The target is a bacterial DUF4180 domain-containing protein.

Target sequence: MPDIVMELHGMPVLVCAAEGPKLADEAAALDLIGEAMYAGAQWVSVPVERVAEDFFLLRTGLAGEIAQKFVNYRLCLTIVGDISHHVASSTALRDFVFETNRGRQLWFVTTPDEFAERLRPRTSGPTSQPRPEAGASADSGA

Starting nanobody binder, numbered sequentially along its chain: DVQLQASGGGSVQAGGSLRLSCVASQNLSRFFLMGWYRQVPGSQRERVALIFLDAIIYAGSVEGRFTISRDNAKNSIYLQMNNLKPEDSAVYYCRAIGSGSYWGQGTQVTVSS

In silico complex, binder last:
């Protein structure tokens, strides 16, 4: 099954199929980045089945290496699937996932629906795009 | 086996500035996440500012006033805190996540009105 590009809330997303080359090193990340850039995608969704187990072993450095490539090319990455067994075996991974999920660079979600819901535009959000708080007049000039 | 040493806290009047420093015992390239948290007695630690590789994330309450930065040559991260408010009073902790998850000892910041 090929990877596909779809729009989620106006955002072009490269949705990777469960079958295909594993995201196992920097070269594999660059291949996905190249595919996303060619398709005009701003976000890449990778099912957990396509992610090498070493990604979830933080001491290997693989997660950081891959994430850095996506950051450098201004693309965002989401891993979709159940990673509970990885998180249960590593406090560092649990903390890493918790913190990255509070940003907009790398997400870990359980289902494609959860990813789509997180991607929905917001009028104010915890993203790196802060809402102006000064002069928080409740007056609606409506 | 990773040690984080936070410093730079102190007392300041509202509207003032402070700069916190955190020195790591290892090269910062070994960490995927590093940054600052704060805690008021009786509350849980809250995230203030994080560096995720080259991306920076701020809590909404400090964005525009605080700036996180790093100096790889000195194995250090910094928090420049401007326009301080009494609600910024807390113990500030640095944190790093790499092969493990590590916390520094806190440094007290007190902002008087």
């Amino acid at each position: 099954m090929p990877d596909i590009v779809m729009e989620l809330h106006g955002m072009p997303v490269l949705v990777c199929a469960a079958e295909g080359p594993k995201l196992a090193d920097e070269a594999a990340a660059l291949d996905l980045i190249g595919e996303a850039m060619y398709a005009g995608a701003q976000w890449v969704s990778v099912p957990v089945e396509r992610v090498a187990e070493d990604f979830f072993l933080l001491r290997t450095g693989l997660a950081g290496e891959i994430a850095q490539k996506f950051v450098n090319y201004r693309l965002c990455l989401t891993i979709v699937g159940d990673i509970s067994h990885h998180v249960a075996s590593s406090t560092a991974l649990r903390d890493f996932v918790f913190e990255t999920n509070r940003g907009r660079q790398l997400w870990f979600v359980t289902t494609p629906d959860e990813f789509a819901e997180r991607l929905r535009p917001r009028t104010s959000g915890p993203t790196s795009q802060p809402r102006p708080e000064a002069g928080a007049s409740a007056d609606s000039g409506a | 086996d990773v040690q984080l040493q936070a410093s730079g806290g102190g007392s300041v009047q509202a509207g003032g500035s402070l700069r916190l420093s955190c020195v790591a015992s290892q090269n910062l390239s070994r960490f995927f996440l590093m940054g600052w948290y704060r805690q008021v007695p009786g509350s849980q630690r809250e995230r203030v500012a994080l560096i995720f590789l080259d991306a920076i994330i701020y809590a909404g309450s400090v964005e525009g006033r605080f700036t996180i930065s790093r100096d790889n040559a000195k194995n250090s991260i910094y928090l420049q805190m401007n326009n301080l408010k009494p609600e910024d009073s807390a113990v500030y902790y640095c944190r790093a996540i790499g092969s493990g998850s590590y916390w520094g000892q806190g440094t007290q910041v007190t902002v008087s009105s």

All structures and effects on binding here are a computational model's best guesses, not measurements.

Problem: How would D54T change the binder's interaction with the target?

Solution: It is predicted to strengthen it, and this variant becomes the running best. In the binder's CDR2 loop, Thr54 hydrogen-bonds to target Gln68 just as Asp54 did. The contacts do not explain the gain, though a neutral hydroxyl may be easier to shield from water than a carboxylate.

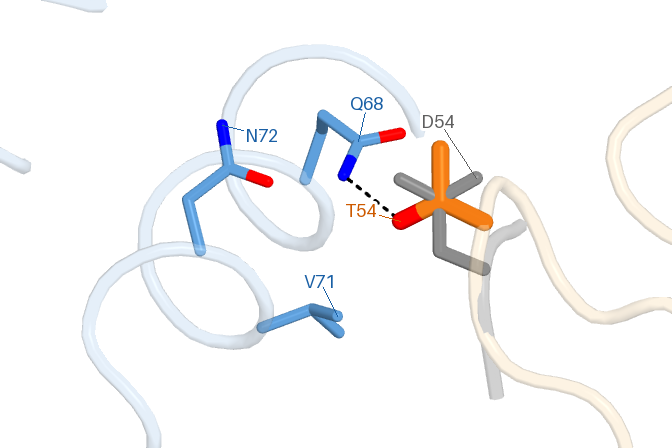
D54T is shown near target Gln68, Val71 and Asn72, with the old side chain gray, the new one orange and target residues blue. Only one of the repeated predictions is pictured each time, with dashes for its possible hydrogen bonds; the text counts only contacts that most of the models share.

Problem: If F32W+S101L went into the binder, would the complex be more or less stable?

Solution: Much less stable, by prediction. In the running best, CDR1's Phe32 lies against target Leu58, Gly61, Gly64 and Phe96, while CDR3's Ser101 hydrogen-bonds to target Asp95. The variant cannot be placed reliably on the target. Tryptophan may be too bulky, and leucine lacks serine's hydroxyl, so either could be responsible.

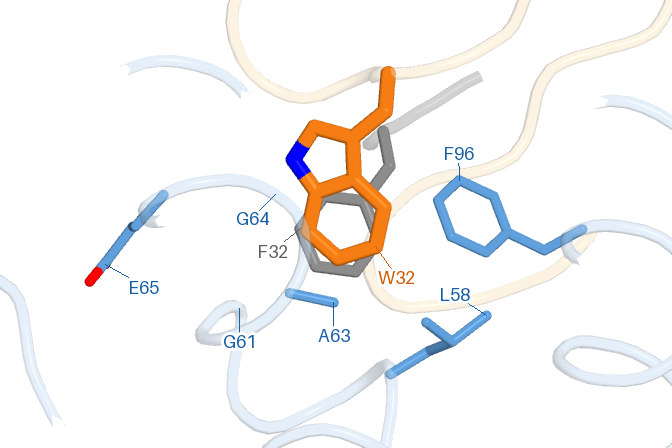
F32W is shown with target Leu58, Gly61, Gly64 and Phe96.

Problem: Is R30K+F32Y bad news for binding?

Solution: No, the prediction is good news, and both substitutions join the running best. Binder position 30 makes no lasting target contact as arginine or lysine. Binder Tyr32 keeps phenylalanine's contacts, reaches target Ala63, and hydrogen-bonds to the backbone of target Leu58 and Gly61. The added hydroxyl plausibly anchors the ring, although F32Y is not tested alone.

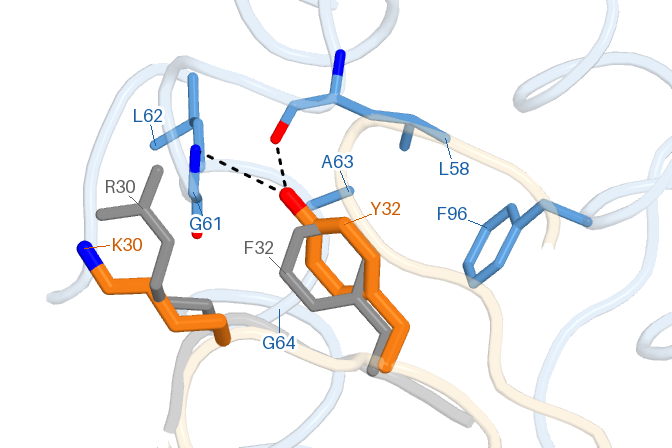
R30K+F32Y is shown with target Leu58, Gly61, Ala63 and Phe96.

Problem: Does R95K+I97P reduce the binder's affinity for the target?

Solution: Yes, predicted affinity falls sharply. In the running best's CDR3, Arg95 forms salt bridges with target Asp95 and Glu99, and Ile97 rests against target Asp95 and Phe96. No dependable arrangement emerges for the variant. Lysine keeps the charge but may not span these acids as arginine's broad tip does, while proline may distort the loop.

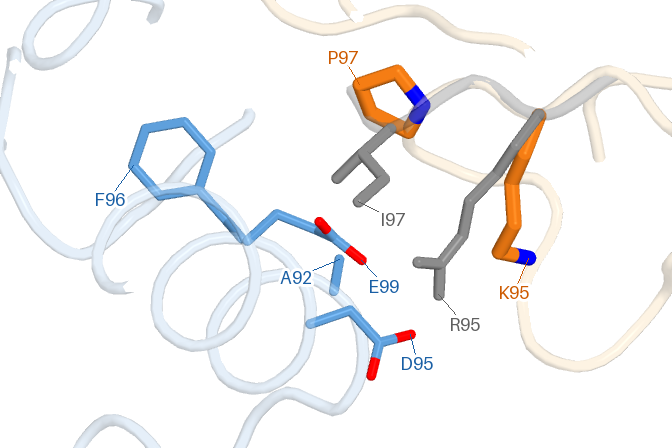
R95K+I97P is laid onto the earlier design's pose, beside target Asp95, Phe96 and Glu99.

Problem: Does L53M+S99L render the binder less effective at binding the target?

Solution: Yes, it is predicted to be far less effective. Binder Leu53 touches target Gly64, Ala67 and Gln68, but methionine loses Ala67. Binder Ser99 sits against target Arg59, which leucine only grazes. The binder shifts, and its Thr54 loses the hydrogen bond to target Gln68. Either new shape could be unsettling the fit.

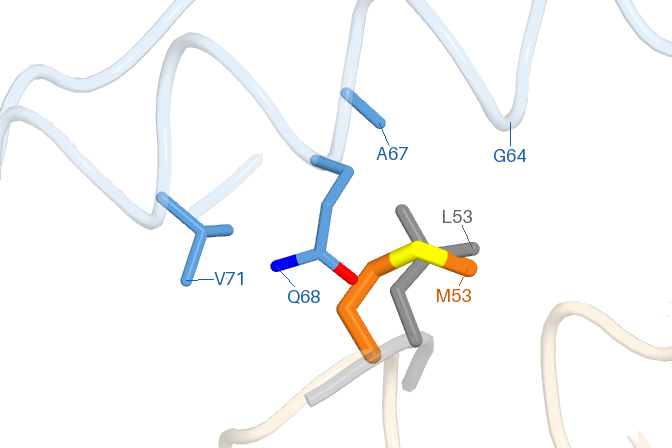
L53M is shown with target Gly64, Ala67, Gln68 and Val71.

Problem: How would F52A change the interaction with the target?

Solution: It is expected to weaken it greatly. Binder Phe52, in CDR2, nestles among target Phe96, Thr100, Gln105 and Leu106, whereas alanine merely brushes Gln105. The binder moves, parting its Leu33 from target Phe96 and its framework Arg47 from target Arg102. New contacts from binder Thr54 to target Val71 and Gln105 do not compensate, suggesting that the ring seats the surrounding interface.

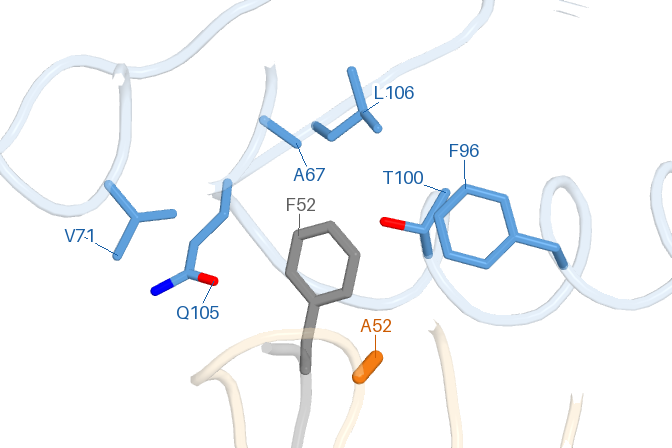
F52A is shown with target Phe96, Thr100, Gln105 and Leu106.

Problem: With L33T+F52H in the binder, would the complex be more or less stable?

Solution: The modelled complex is far less stable. Binder Leu33, in CDR1, contacts target Phe96 and Glu99, but threonine scarcely reaches Phe96. Binder His52 meets target Phe96 and Glu99 and hydrogen-bonds to Thr100, yet gives up Gln105 and Leu106 as the binder repositions. Smaller, more polar side chains probably cover this partly hydrophobic patch poorly, though their separate effects are unknown.

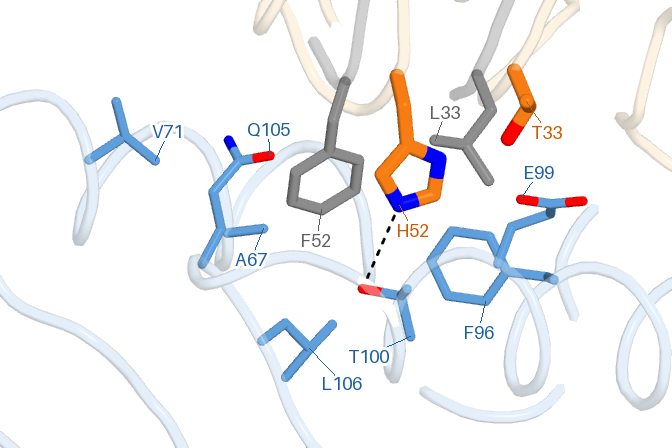
L33T+F52H is shown with target Phe96, Glu99, Thr100 and Leu106.

Problem: Would Y32F+R95H be bad news for binding?

Solution: Yes, very bad news in the prediction, which finds no trustworthy placement. Binder position 32 loses the hydroxyl that can bond to the target backbone. Binder His95, shorter than arginine and mostly neutral, is unlikely to preserve the salt bridges to target Asp95 and Glu99. Since the starting design docks with Phe32, R95H is the likelier cause.

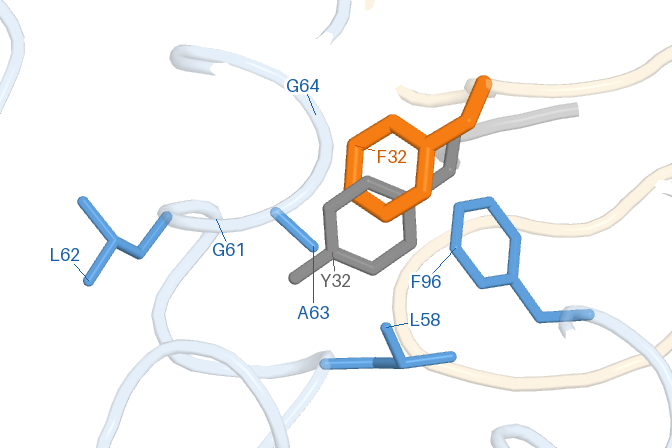
Y32F is shown with target Leu58, Gly61, Gly64 and Phe96.

Problem: Does Y32F+R95L lower affinity for the target?

Solution: Yes, computed affinity drops steeply, again without a reliable complex. Alongside the loss of binder Tyr32's hydroxyl, an uncharged leucine replaces the arginine that pairs with target Asp95 and Glu99. That acidic patch appears to favor arginine, although each replacement so far comes with another substitution.

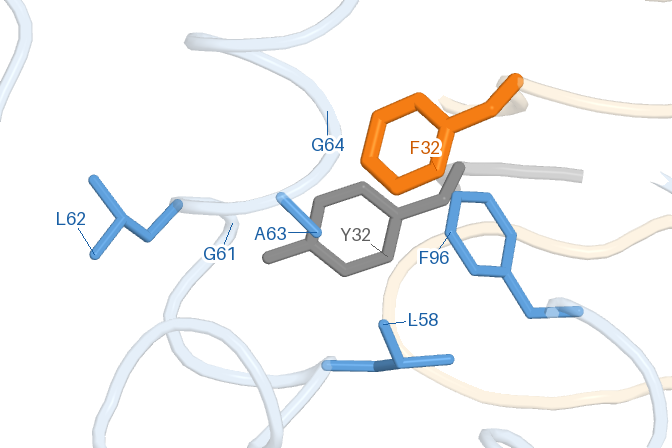
Y32F is shown beside target Leu58, Gly61, Ala63 and Phe96.

Problem: Does F52L+G98V make the binder less effective at binding?

Solution: No, it is predicted to be about equally effective, and the running best stands. Binder Leu52 keeps target Phe96 and Thr100, loses Leu106, adds Glu99 and makes a backbone hydrogen bond to Gln105. Binder position 98, in CDR3, only skims the target either way. The binder shifts, losing some contacts while its Leu53 gains target Phe96 and Gln105, so gains may offset losses.

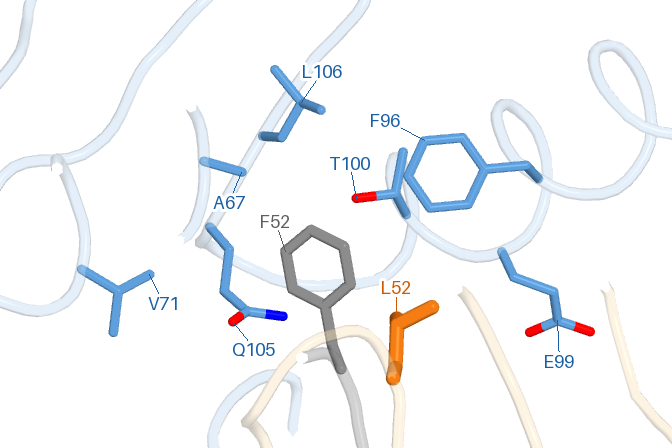
F52L is shown with target Phe96, Glu99, Thr100 and Gln105.

Problem: How would L33I+I57E change the interaction with the target?

Solution: It is predicted to strengthen it, and both substitutions enter the running best. Binder Ile33 retains leucine's contacts with target Phe96 and Glu99. In CDR2, Ile57 hardly reaches the target, whereas Glu57 lies against target Gly103 and hydrogen-bonds to the backbone of Arg104. Loops often leave backbone groups free for polar partners, so this grip may explain the gain, but neither substitution is isolated.

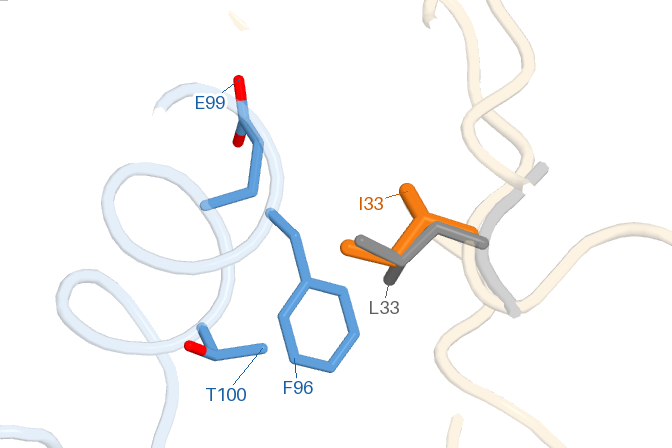
L33I is shown with target Phe96, Glu99 and Thr100.

Problem: If I33L+F52L went into the binder, would the complex be more or less stable?

Solution: Less stable, as modelled. Binder Leu33 keeps target Glu99 but loses Phe96. Where binder Phe52 meets target Ala67, Phe96, Thr100, Gln105 and Leu106, leucine holds only Thr100. The binder slides, breaking its Thr54 hydrogen bond to target Gln68. Given the neutral result for F52L+G98V, tolerance of Leu52 seems to depend on the rest of the binder.

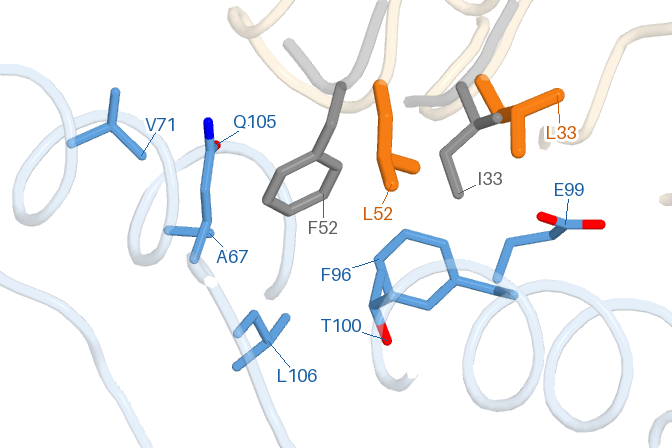
I33L+F52L is shown with target Phe96, Glu99, Thr100 and Gln105.

Problem: Is I97R+S99D bad news for binding?

Solution: Yes, predicted binding is far weaker. The running best sets Ile97 against target Asp95 and Phe96, and Ser99 against target Arg59, but the variant has no convincing docked structure. Although each new charge has an opposite charge nearby, arginine may be a poor replacement for a compact hydrophobic group beside target Phe96. This pair alone cannot assign the blame.

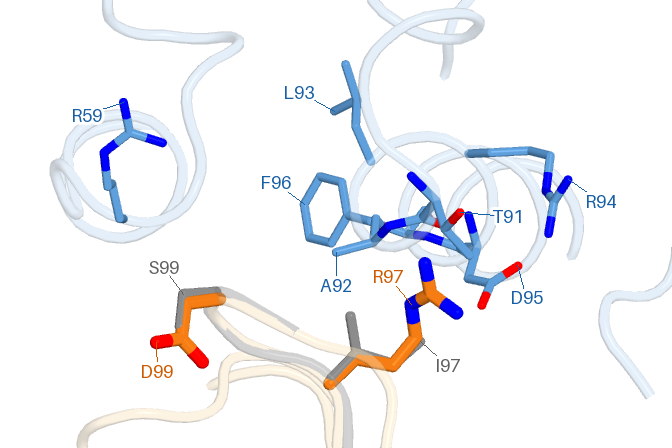
I97R+S99D is laid onto the earlier design's pose, near target Arg59, Asp95 and Phe96.

Problem: Does F52W reduce the binder's affinity?

Solution: Yes, predicted affinity decreases greatly. Binder Trp52 touches the same target residues as phenylalanine. However, binder Arg47 loses its hydrogen bonds to the backbone of target Glu99 and Arg102, and binder Glu57 no longer rests against target Gly103. The larger ring seemingly fits at its neighbors' expense.

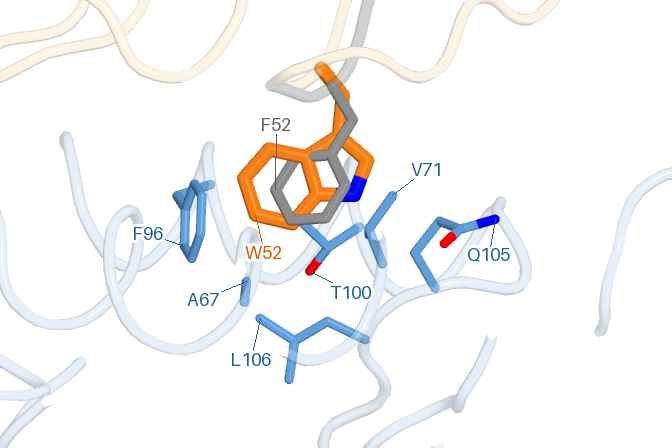
F52W is shown with target Ala67, Phe96, Thr100, Gln105 and Leu106.

Problem: Does S99D alone render the binder less effective at binding?

Solution: No, it is expected to be about equally effective, and the running best keeps Ser99. Binder Asp99 touches target Arg59 as serine does, without forming a salt bridge. This points to I97R, alone or through the combination, as the source of the loss in I97R+S99D.

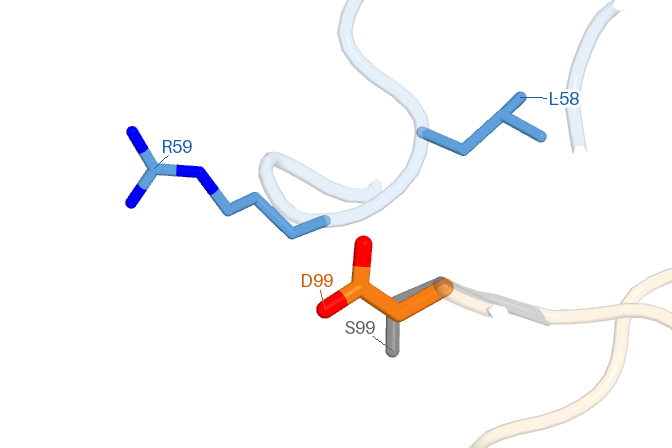
S99D is shown with target Leu58 and Arg59.

Problem: How would I33F+A55N change the interaction with the target?

Solution: It is predicted to weaken it severely, so neither substitution is kept. Binder Phe33 retains target Glu99 but loses isoleucine's contact with Phe96. In CDR2, Ala55 simply touches target Gln105, while Asn55 hydrogen-bonds to it and reaches Val71. The binder is displaced, and its Glu57 loses target Gly103. Extra bulk at either position may outweigh the new bond.

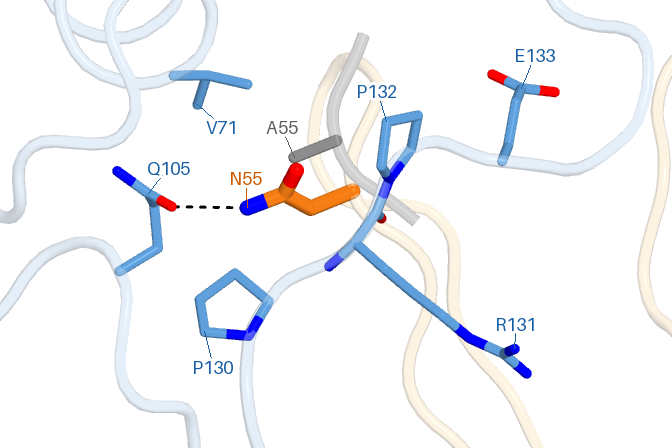
A55N is shown with target Val71 and Gln105.

The overall best design carries R30K+F32Y+L33I+D54T+I57E. Its interface is confidently modelled, and it is predicted to bind far better than the starting nanobody.

Final sequence: DVQLQASGGGSVQAGGSLRLSCVASQNLSKFYIMGWYRQVPGSQRERVALIFLTAIEYAGSVEGRFTISRDNAKNSIYLQMNNLKPEDSAVYYCRAIGSGSYWGQGTQVTVSS

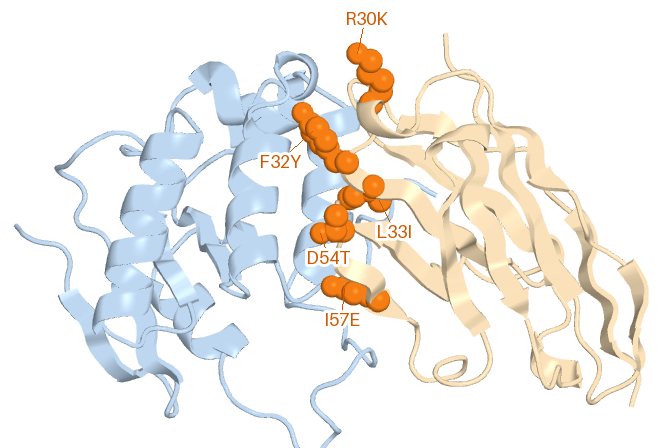
The whole final complex is shown with the target pale blue, the binder pale orange and the side chains that differ from the start as orange spheres.

The predictions favor a binder that surrounds target Phe96 with closely fitted side chains: Tyr32, Ile33, Phe52 and Ile97. Phenylalanine suits binder position 52, where alanine and tryptophan are both very costly and variants with leucine at best break even. Binder positions 33 and 97 appear to want branched aliphatic residues. Beside this core, binder Arg95 pairs with target Asp95 and Glu99, supported by the binder's Tyr37, Arg47 and Ser101, while binder Leu53 covers the target helix around Ala67.

The favored designs also place polar groups where they can hydrogen-bond: binder Tyr32 to the backbone of target Leu58 and Gly61, Thr54 to target Gln68, and Glu57 to the backbone of target Arg104. Binder position 99 accepts serine or aspartate. On the less certain evidence of paired substitutions, the predictions discourage replacing binder Arg95, putting proline or arginine at 97, threonine at 33, histidine at 52 or methionine at 53, and going bulkier at 32, 33 or 55 or to leucine at 99 or 101.